# Mutating a minibinder against a Clostridium DUF2892 protein

Target, a DUF2892 domain-containing protein from Clostridium: MEINSVDIIRELLLKDNKSKSRFIPNSLERVRKNSNYKDNLRIVNDIINNVNYYKDKDEEFINKRIYEISMEWDIERILETHASILILTGLIFGTCINRKWYLLSATAGAFLLQYAIQGWCLPIIPLRKAGVKTPYEICTEIIALKVLTYQKNN

Starting 92-residue minibinder: MFFSSDEKEKLAKILFEIFIPLLKFVYKPILKSLPPNSINIDGLFLYFKFFFALFLIFAKLTGFDKDEAEELYDEMVDAFEDAFDEVFEDDD

In silico complex, binder last:
């Protein structure tokens, strides 16, 4: 029974993590395959430890935790927010101050494009080192916690 | 019609004075959303400093002198540190 939740996490987040990704990787693996393995492993171990902590908790506590995780900002939201700020800043400053500021907008757009296609750009390295999760990792943690609640009700 | 060199310098300073508080306003929700028990602080600081350094590069390219550009970088770092302290300064 307990094996199913941790096995789900290992199956979805750890399988074949050392493989080189394709130039246009699949949507589920694009960040993980292009990220440092040690950073990926630390994030997965944190997820496993969190799920194990909630095995003995009431369904109400598990559901509260699920809500908290659903509000966590993922790596995509953080990157998109910063890239959008840089793009808008570059457009405003390029129009109002100096046309060379348009290059800031172009640089931010290029990082965002590279991330959208490949699941990697230079700013991802420190975000993954910091422990910021992908939407796939957040979804996996939520699924593992929901499996715990279904096991308690059966 | 573009502004004169003096008018552009004044406008740039005003825009930066607005930009610094805006950055802090955005940083707080990001920092609040992150799990405090598992976040590596060094990686988080590196990420934000990367963006500040990028901004510094373009400030220098557009005619800010070296001292002014570095002062703006320091102000952006200070704004992030203030936001970080406000979010993570819990009495545990």
């Amino acid at each position: 029974m307990e094996i199913n939740s941790v096995d789900i996490i290992r199956e979805l987040l750890l399988k074949d993590n050392k493989s080189k990704s394709r130039f246009i990787p699949n949507s589920l693996e694009r960040v993980r395959k292009n990220s440092n393995y040690k950073d990926n492993l630390r994030i997965v171990n944190d997820i496993i430890n969190n799920v194990n902590y909630y095995k003995d908790k009431d369904e109400e506590f598990i559901n509260k935790r699920i809500y908290e995780i659903s509000m966590e900002w993922d790596i995509e939201r953080i990157l998109e927010t910063h890239a959008s700020i840089l793009i808008l800043t570059g457009l405003i400053f390029g129009t109002c101050i100096n046309r060379k500021w348009y290059l800031l907008s172009a640089t931010a757009g290029a990082f965002l494009l590279q991330y959208a296609i490949q699941g990697w750009c230079l700013p991802i390295i420190p975000l993954r080192k910091a422990g910021v999760k992908t939407p796939y990792e957040i979804c996996t943690e939520i699924i593992a916690l929901k499996v715990l609640t279904y096991q308690k009700n059966n | 019609m573009f502004f004169s060199s003096d008018e552009k310098e004044k406008l740039a300073k005003i825009l930066f004075e607005i930009f610094i508080p805006l950055l802090k306003f955005v940083y707080k929700p990001i920092l609040k959303s992150l799990p405090p028990n598992s976040i590596n602080i060094d990686g988080l600081f590196l990420y934000f400093k990367f963006f500040f350094a990028l901004f510094l590069i373009f400030a220098k390219l557009t005619g800010f002198d070296k001292d002014e550009a570095e002062e703006l970088y320091d102000e952006m770092v200070d704004a992030f540190e203030d936001a970080f302290d406000e979010v993570f300064e819990d009495d545990d």

The site is largely helical and hydrophobic. Binder helix 1 lies against target Trp73, Ile85, Thr89, Phe93 and Ile97, while helix 2 runs from target Pro126 past His82 to Trp101. The loop between them reaches target Ala130.

All structures and changes in binding here are computed predictions, not measurements. Each step mutates the current lead and is compared with it.

## Pro35 to Ser, Tyr47 to Trp

Changing Pro35 to Ser and Tyr47 to Trp is predicted to destabilize the complex. In the loop, Ser35 mostly loses proline's contact with target Glu72. In helix 2, Trp47 keeps the hydrogen bond to target His82 but trades Ile78 for Leu79. A looser loop or the bulkier ring could be responsible, and neither is kept.

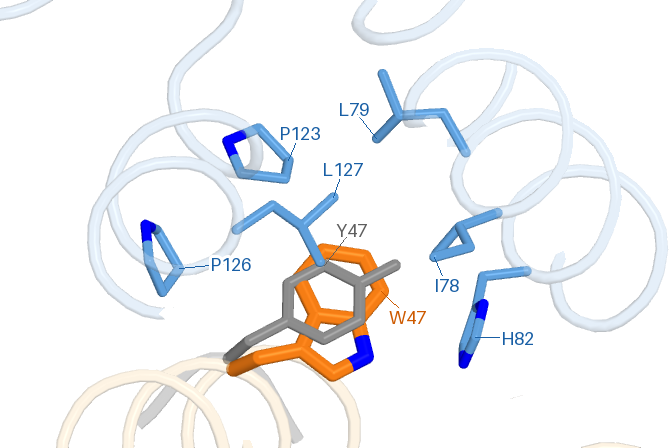
Tyr47 to Trp near target Ile78, Leu79 and His82, with the old side chain gray, the new one orange and target residues blue. In every panel, a dashed line is a polar contact in that particular model; the discussion ignores those that don't recur across predictions.

## Gly43 to Asp, Thr62 to Ala

With Gly43 to Asp and Thr62 to Ala, the design is expected to be a weaker binder. Asp43 gains a salt bridge to target Lys129. Farther along helix 2, Ala62 has no hydroxyl and loses threonine's hydrogen bond to target Trp101, along with packing on Trp101 and Asn98. The pose also shifts, and the starting design remains the current lead.

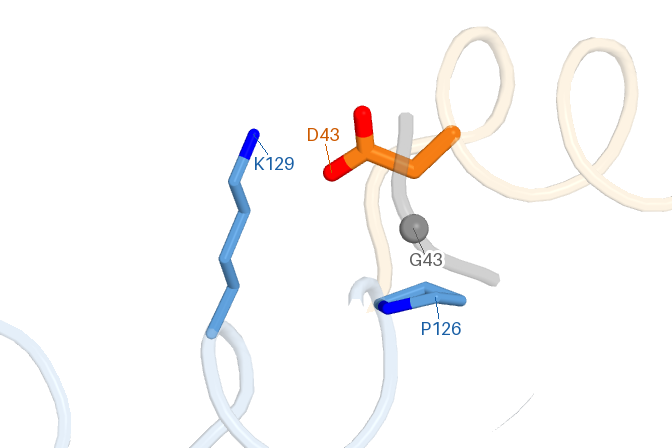
Gly43 to Asp beside target Pro126 and Lys129, with the old binder laid onto the new pose.

## Phe19 to Trp, Leu23 to Arg

Phe19 to Trp plus Leu23 to Arg gives a poorer predicted binder. Phe19 packed against target Thr89 and Leu23 grazed Ile85, but neither replacement holds a steady contact. Extra bulk and charge may suit this mostly nonpolar face of helix 1 poorly, and both are dropped.

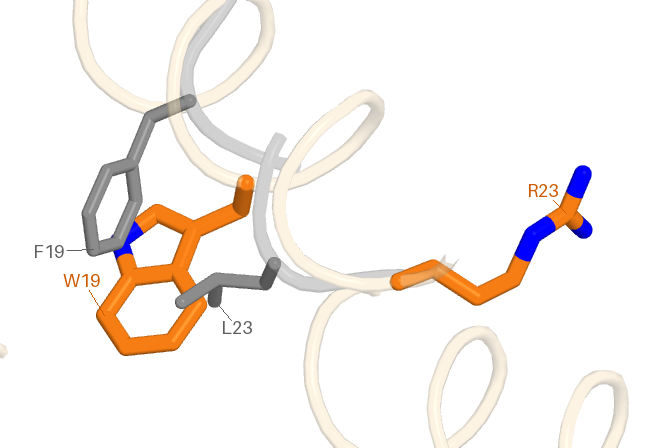
Phe19 to Trp and Leu23 to Arg, with the old binder laid onto the new pose and no target residue close enough to draw.

## Pro29 to Asn, Ser33 to Leu

Mutating Pro29 to Asn and Ser33 to Leu, late in helix 1, yields a design predicted to bind worse. Asn29 gives up proline's packing on target Trp73. Leu33 still touches that tryptophan and forms a backbone hydrogen bond with it, but loses target Glu72. The pair is discarded.

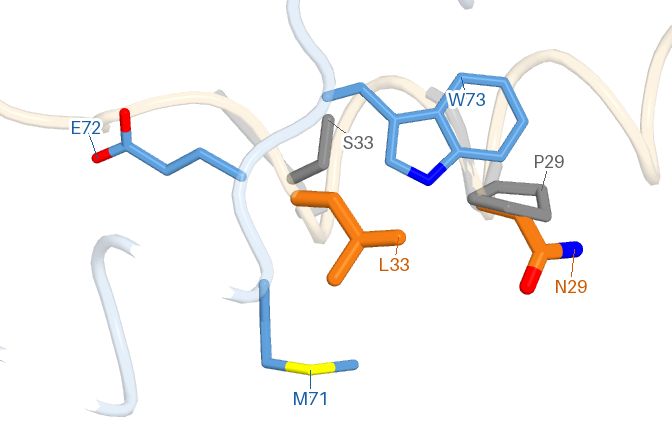
Ser33 to Leu and Pro29 to Asn by target Met71, Glu72 and Trp73.

## Phe16 to Leu, Phe48 to Met

Phe16 to Leu with Phe48 to Met leaves predicted binding about the same. Leu16 retains target Phe93 but no longer reaches Trp101, and Met48 only brushes target His82. The lost aromatic contacts appear dispensable, though the current lead stays as it is.

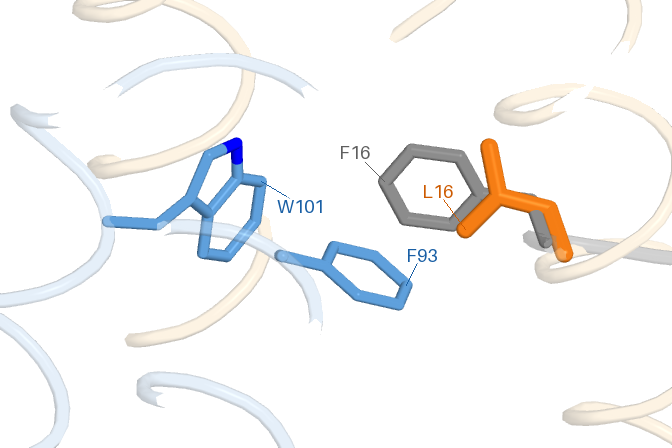
Phe16 to Leu next to target Phe93 and Trp101.

## Gly43 to Tyr, Thr62 to Ser

Together, Gly43 to Tyr and Thr62 to Ser are predicted to stabilize the complex. Tyr43 packs against target Lys129 and Ala130, which glycine hardly reached. Ser62, unlike alanine, preserves the hydroxyl and the hydrogen bond to target Trp101, and its backbone now bonds to Asn98. Either end of helix 2 could supply the gain, and both mutations enter the current lead.

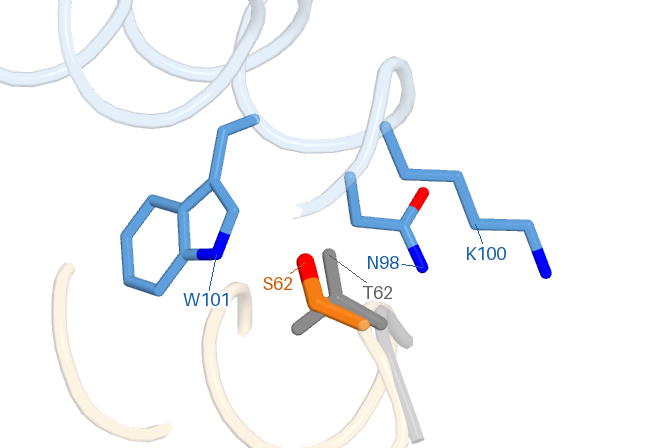
Thr62 to Ser among target Asn98, Lys100 and Trp101.

## Phe58 to Leu, Leu61 to Met

After Phe58 to Leu and Leu61 to Met, the design is expected to bind about as well as before. Leu58 covers the same target residues as the ring did: Trp101, Leu103 and Leu104. Met61 adds packing and a backbone hydrogen bond to target Lys100. Position 58 seems not to need an aromatic, but neither mutation is adopted.

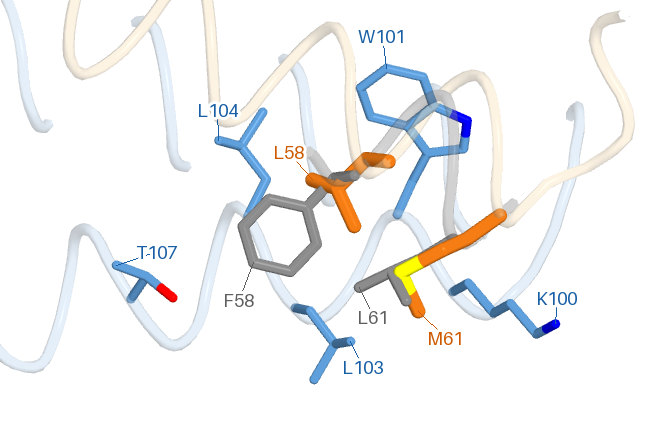
Phe58 to Leu and Leu61 to Met against target Lys100, Trp101, Leu103 and Leu104.

## Ser33 to Gly, Phe58 to Gln

Ser33 to Gly combined with Phe58 to Gln makes a better predicted binder. Gly33 sheds serine's packing but bonds backbone to backbone with target Trp73. Gln58 still packs on target Trp101 and Leu104, and adds hydrogen bonds to the backbone of Lys100 and Leu104. Its amide may satisfy polar groups that phenylalanine could not, although Gly33 could also contribute. Both are carried forward.

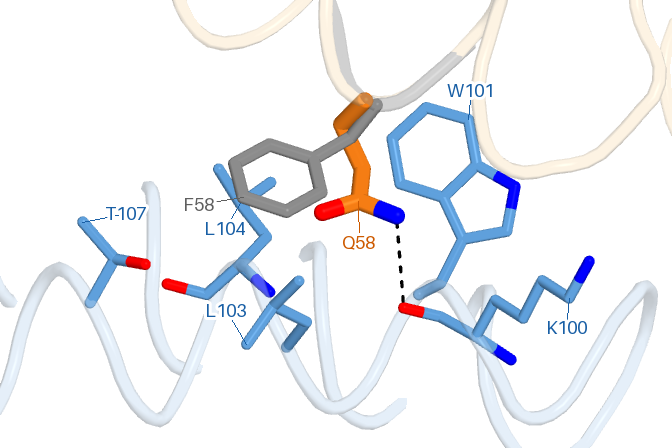
Phe58 to Gln beside target Lys100, Trp101 and Leu104.

## Leu44 to Thr, Phe55 to Arg

The variant with Leu44 to Thr and Phe55 to Arg is predicted to bind far worse. It cannot be placed reliably on the target, so its contacts are unknown. Leu44 was peripheral, whereas Phe55 sat among target Leu86, Thr89, Trp101 and Leu104. Putting a charge in that greasy patch is the likelier problem, and the current lead stands.

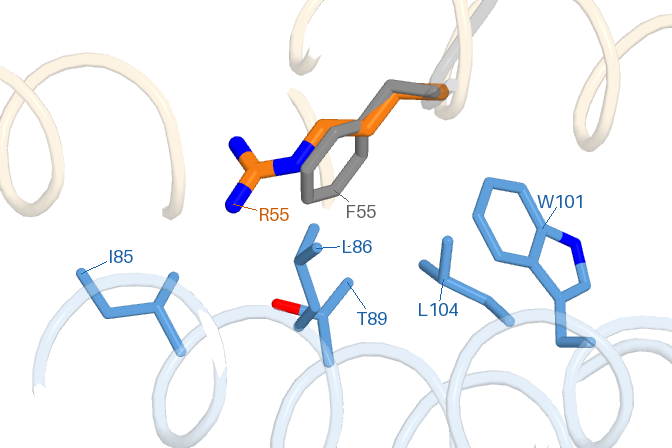
Phe55 to Arg with target Leu86, Thr89, Trp101 and Leu104.

## Met1 to Ser, Gln58 to Met

Met1 to Ser and Gln58 to Met have little effect on the predicted stability of the complex. Residue 1 makes no lasting target contact either way. Met58 loses glutamine's hydrogen bonds but picks up target Leu103, so packing may compensate. Neither is retained.

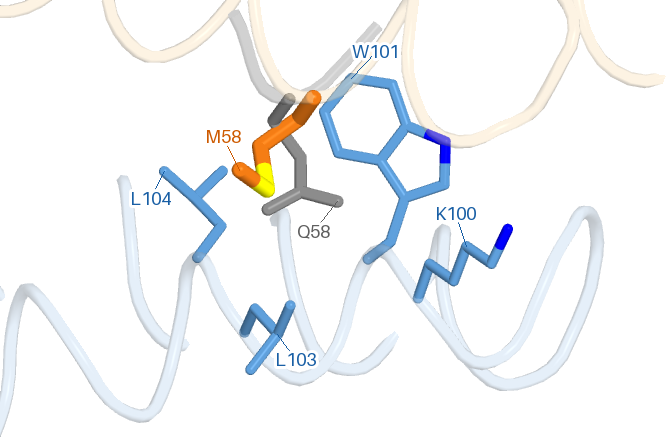
Gln58 to Met near target Lys100, Trp101, Leu103 and Leu104.

## Asn40 to Val, Phe55 to Tyr

Swapping Asn40 to Val and Phe55 to Tyr produces a comparable predicted binder. Val40 still touches target Ala130 but loses the backbone hydrogen bond, and neighboring binder Ile39 lets go of target Gly131 and Val132. Tyr55 keeps the ring's packing and hydrogen-bonds to target Thr89. Gain and loss may cancel, and the current lead is unchanged.

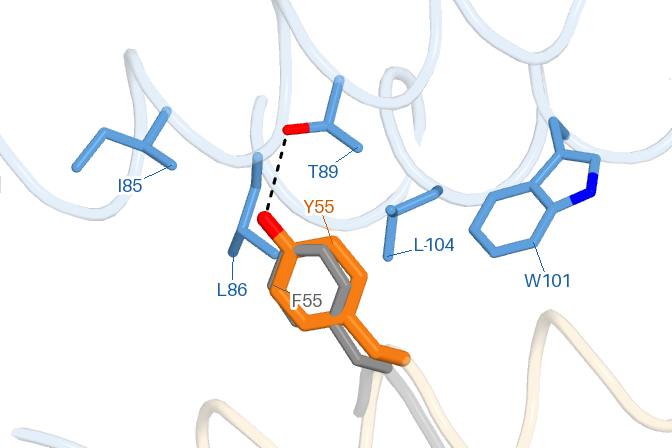
Phe55 to Tyr among target Leu86, Thr89, Trp101 and Leu104.

## Phe55 to Met, Gln58 to Met

Pairing Phe55 to Met with Gln58 to Met leaves expected binding roughly level. Met55 holds target Thr89 and Trp101 but loses Leu86 and Leu104, while Met58 again exchanges hydrogen bonds for target Leu103. A flexible hydrophobic chain seems adequate at 55, though this pair is not kept.

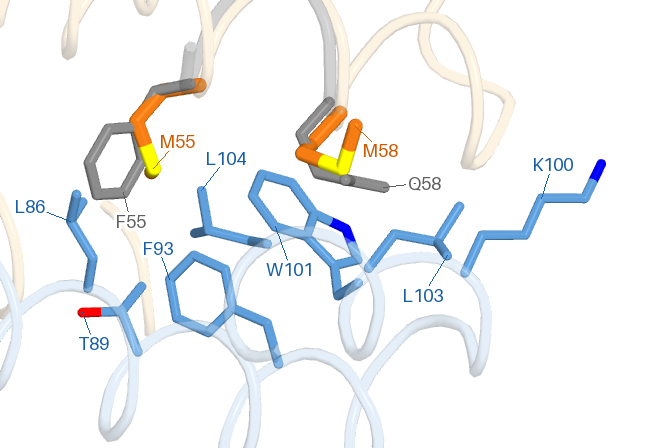
Gln58 to Met and Phe55 to Met around target Thr89, Trp101, Leu103 and Leu104.

## Gly33 to Ala, Gln58 to Thr

Gly33 to Ala alongside Gln58 to Thr is predicted to destabilize the complex. Ala33 keeps the backbone bond to target Trp73 and adds packing there. Thr58 loses both hydrogen bonds and target Leu104, retaining only Trp101. Threonine may be too short to replace those bonds with packing as methionine can. Gly33 and Gln58 stay.

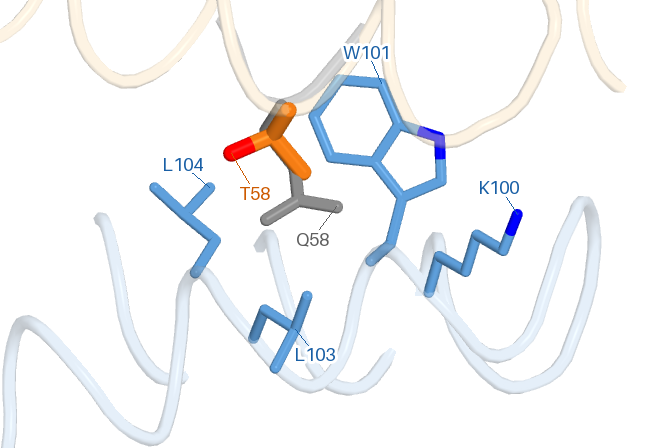
Gln58 to Thr facing target Lys100, Trp101 and Leu104.

## Tyr43 to Ala, Phe55 to Met

With Tyr43 to Ala and Phe55 to Met, the design is expected to be a stronger binder. Ala43 reaches target Lys129 and Ala130 just as tyrosine did. Met55 packs on target Leu86, Thr89 and Trp101, losing Leu104. These contacts do not explain the gain, although alanine's preference for helices might help. Both join the current lead.

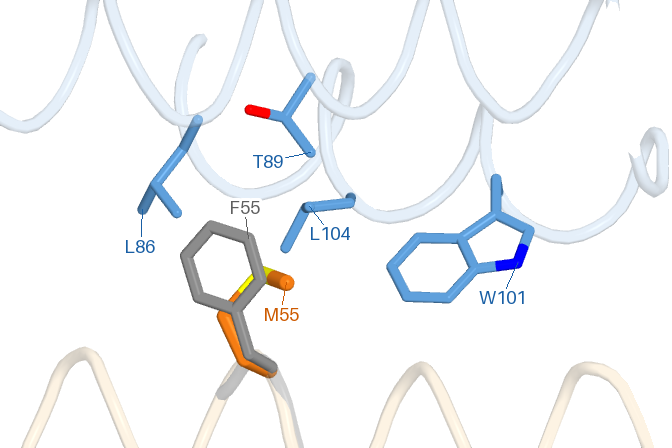
Phe55 to Met beside target Leu86, Thr89, Trp101 and Leu104.

## Asn40 to Ser, Gln58 to Met

Asn40 to Ser plus Gln58 to Met is predicted to bind worse. Ser40 preserves both interactions with target Ala130. Met58 makes its earlier trade of hydrogen bonds for packing, and binder Leu23 and Met55 lose target Ile85 and Leu86, respectively. Since Met58 was tolerated before, the cause is unclear. Both are left out.

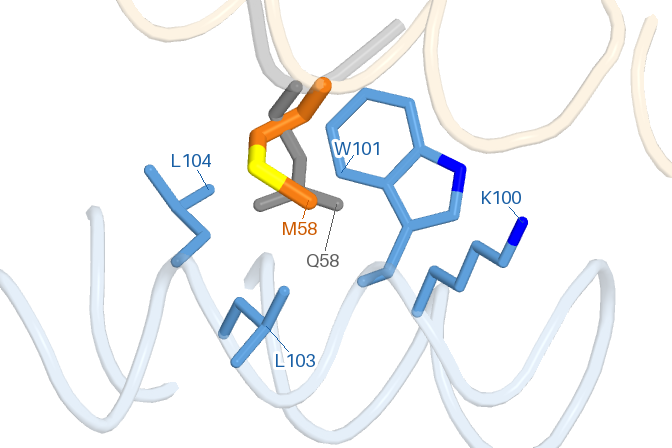
Gln58 to Met alongside target Lys100, Trp101, Leu103 and Leu104.

## The resulting design and what the target wants

The best design carries Ser33 to Gly, Gly43 to Ala, Phe55 to Met, Phe58 to Gln and Thr62 to Ser, and is predicted to bind far better than the start.

Its sequence: MFFSSDEKEKLAKILFEIFIPLLKFVYKPILKGLPPNSINIDALFLYFKFFFALMLIQAKLSGFDKDEAEELYDEMVDAFEDAFDEVFEDDD

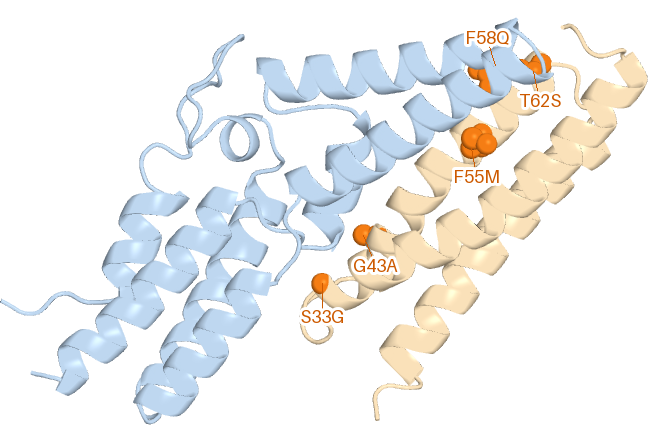
The final complex, with the target pale blue, the binder pale orange and side chains that differ from the start as orange spheres.

The predictions favor a hydrophobic center with hydrogen bonds at its edges. In helix 1, binder Leu15, Phe19, Leu23 and Ile30 cover target Phe93, Thr89, Ile85 and Trp73. In helix 2, Tyr47, Phe50 and Phe51 supply rings around target His82 and Pro123, and position 55 takes an uncharged, largely hydrophobic side chain such as Met, Phe or Tyr.

At the edges, the favored designs have Gly33 by target Trp73, a small Ala43 by Lys129, and a hydroxyl at 62 near Asn98 and Trp101. Position 58 appears to need enough length to reach target Leu104, with Gln adding hydrogen bonds to the target backbone.

Because mutations came in pairs, the cautions are inferences. The predictions argue against charge at 23 or especially 55, tryptophan at 19 or 47, a short side chain at 58, alanine at 62, and replacing the prolines at 29 and 35.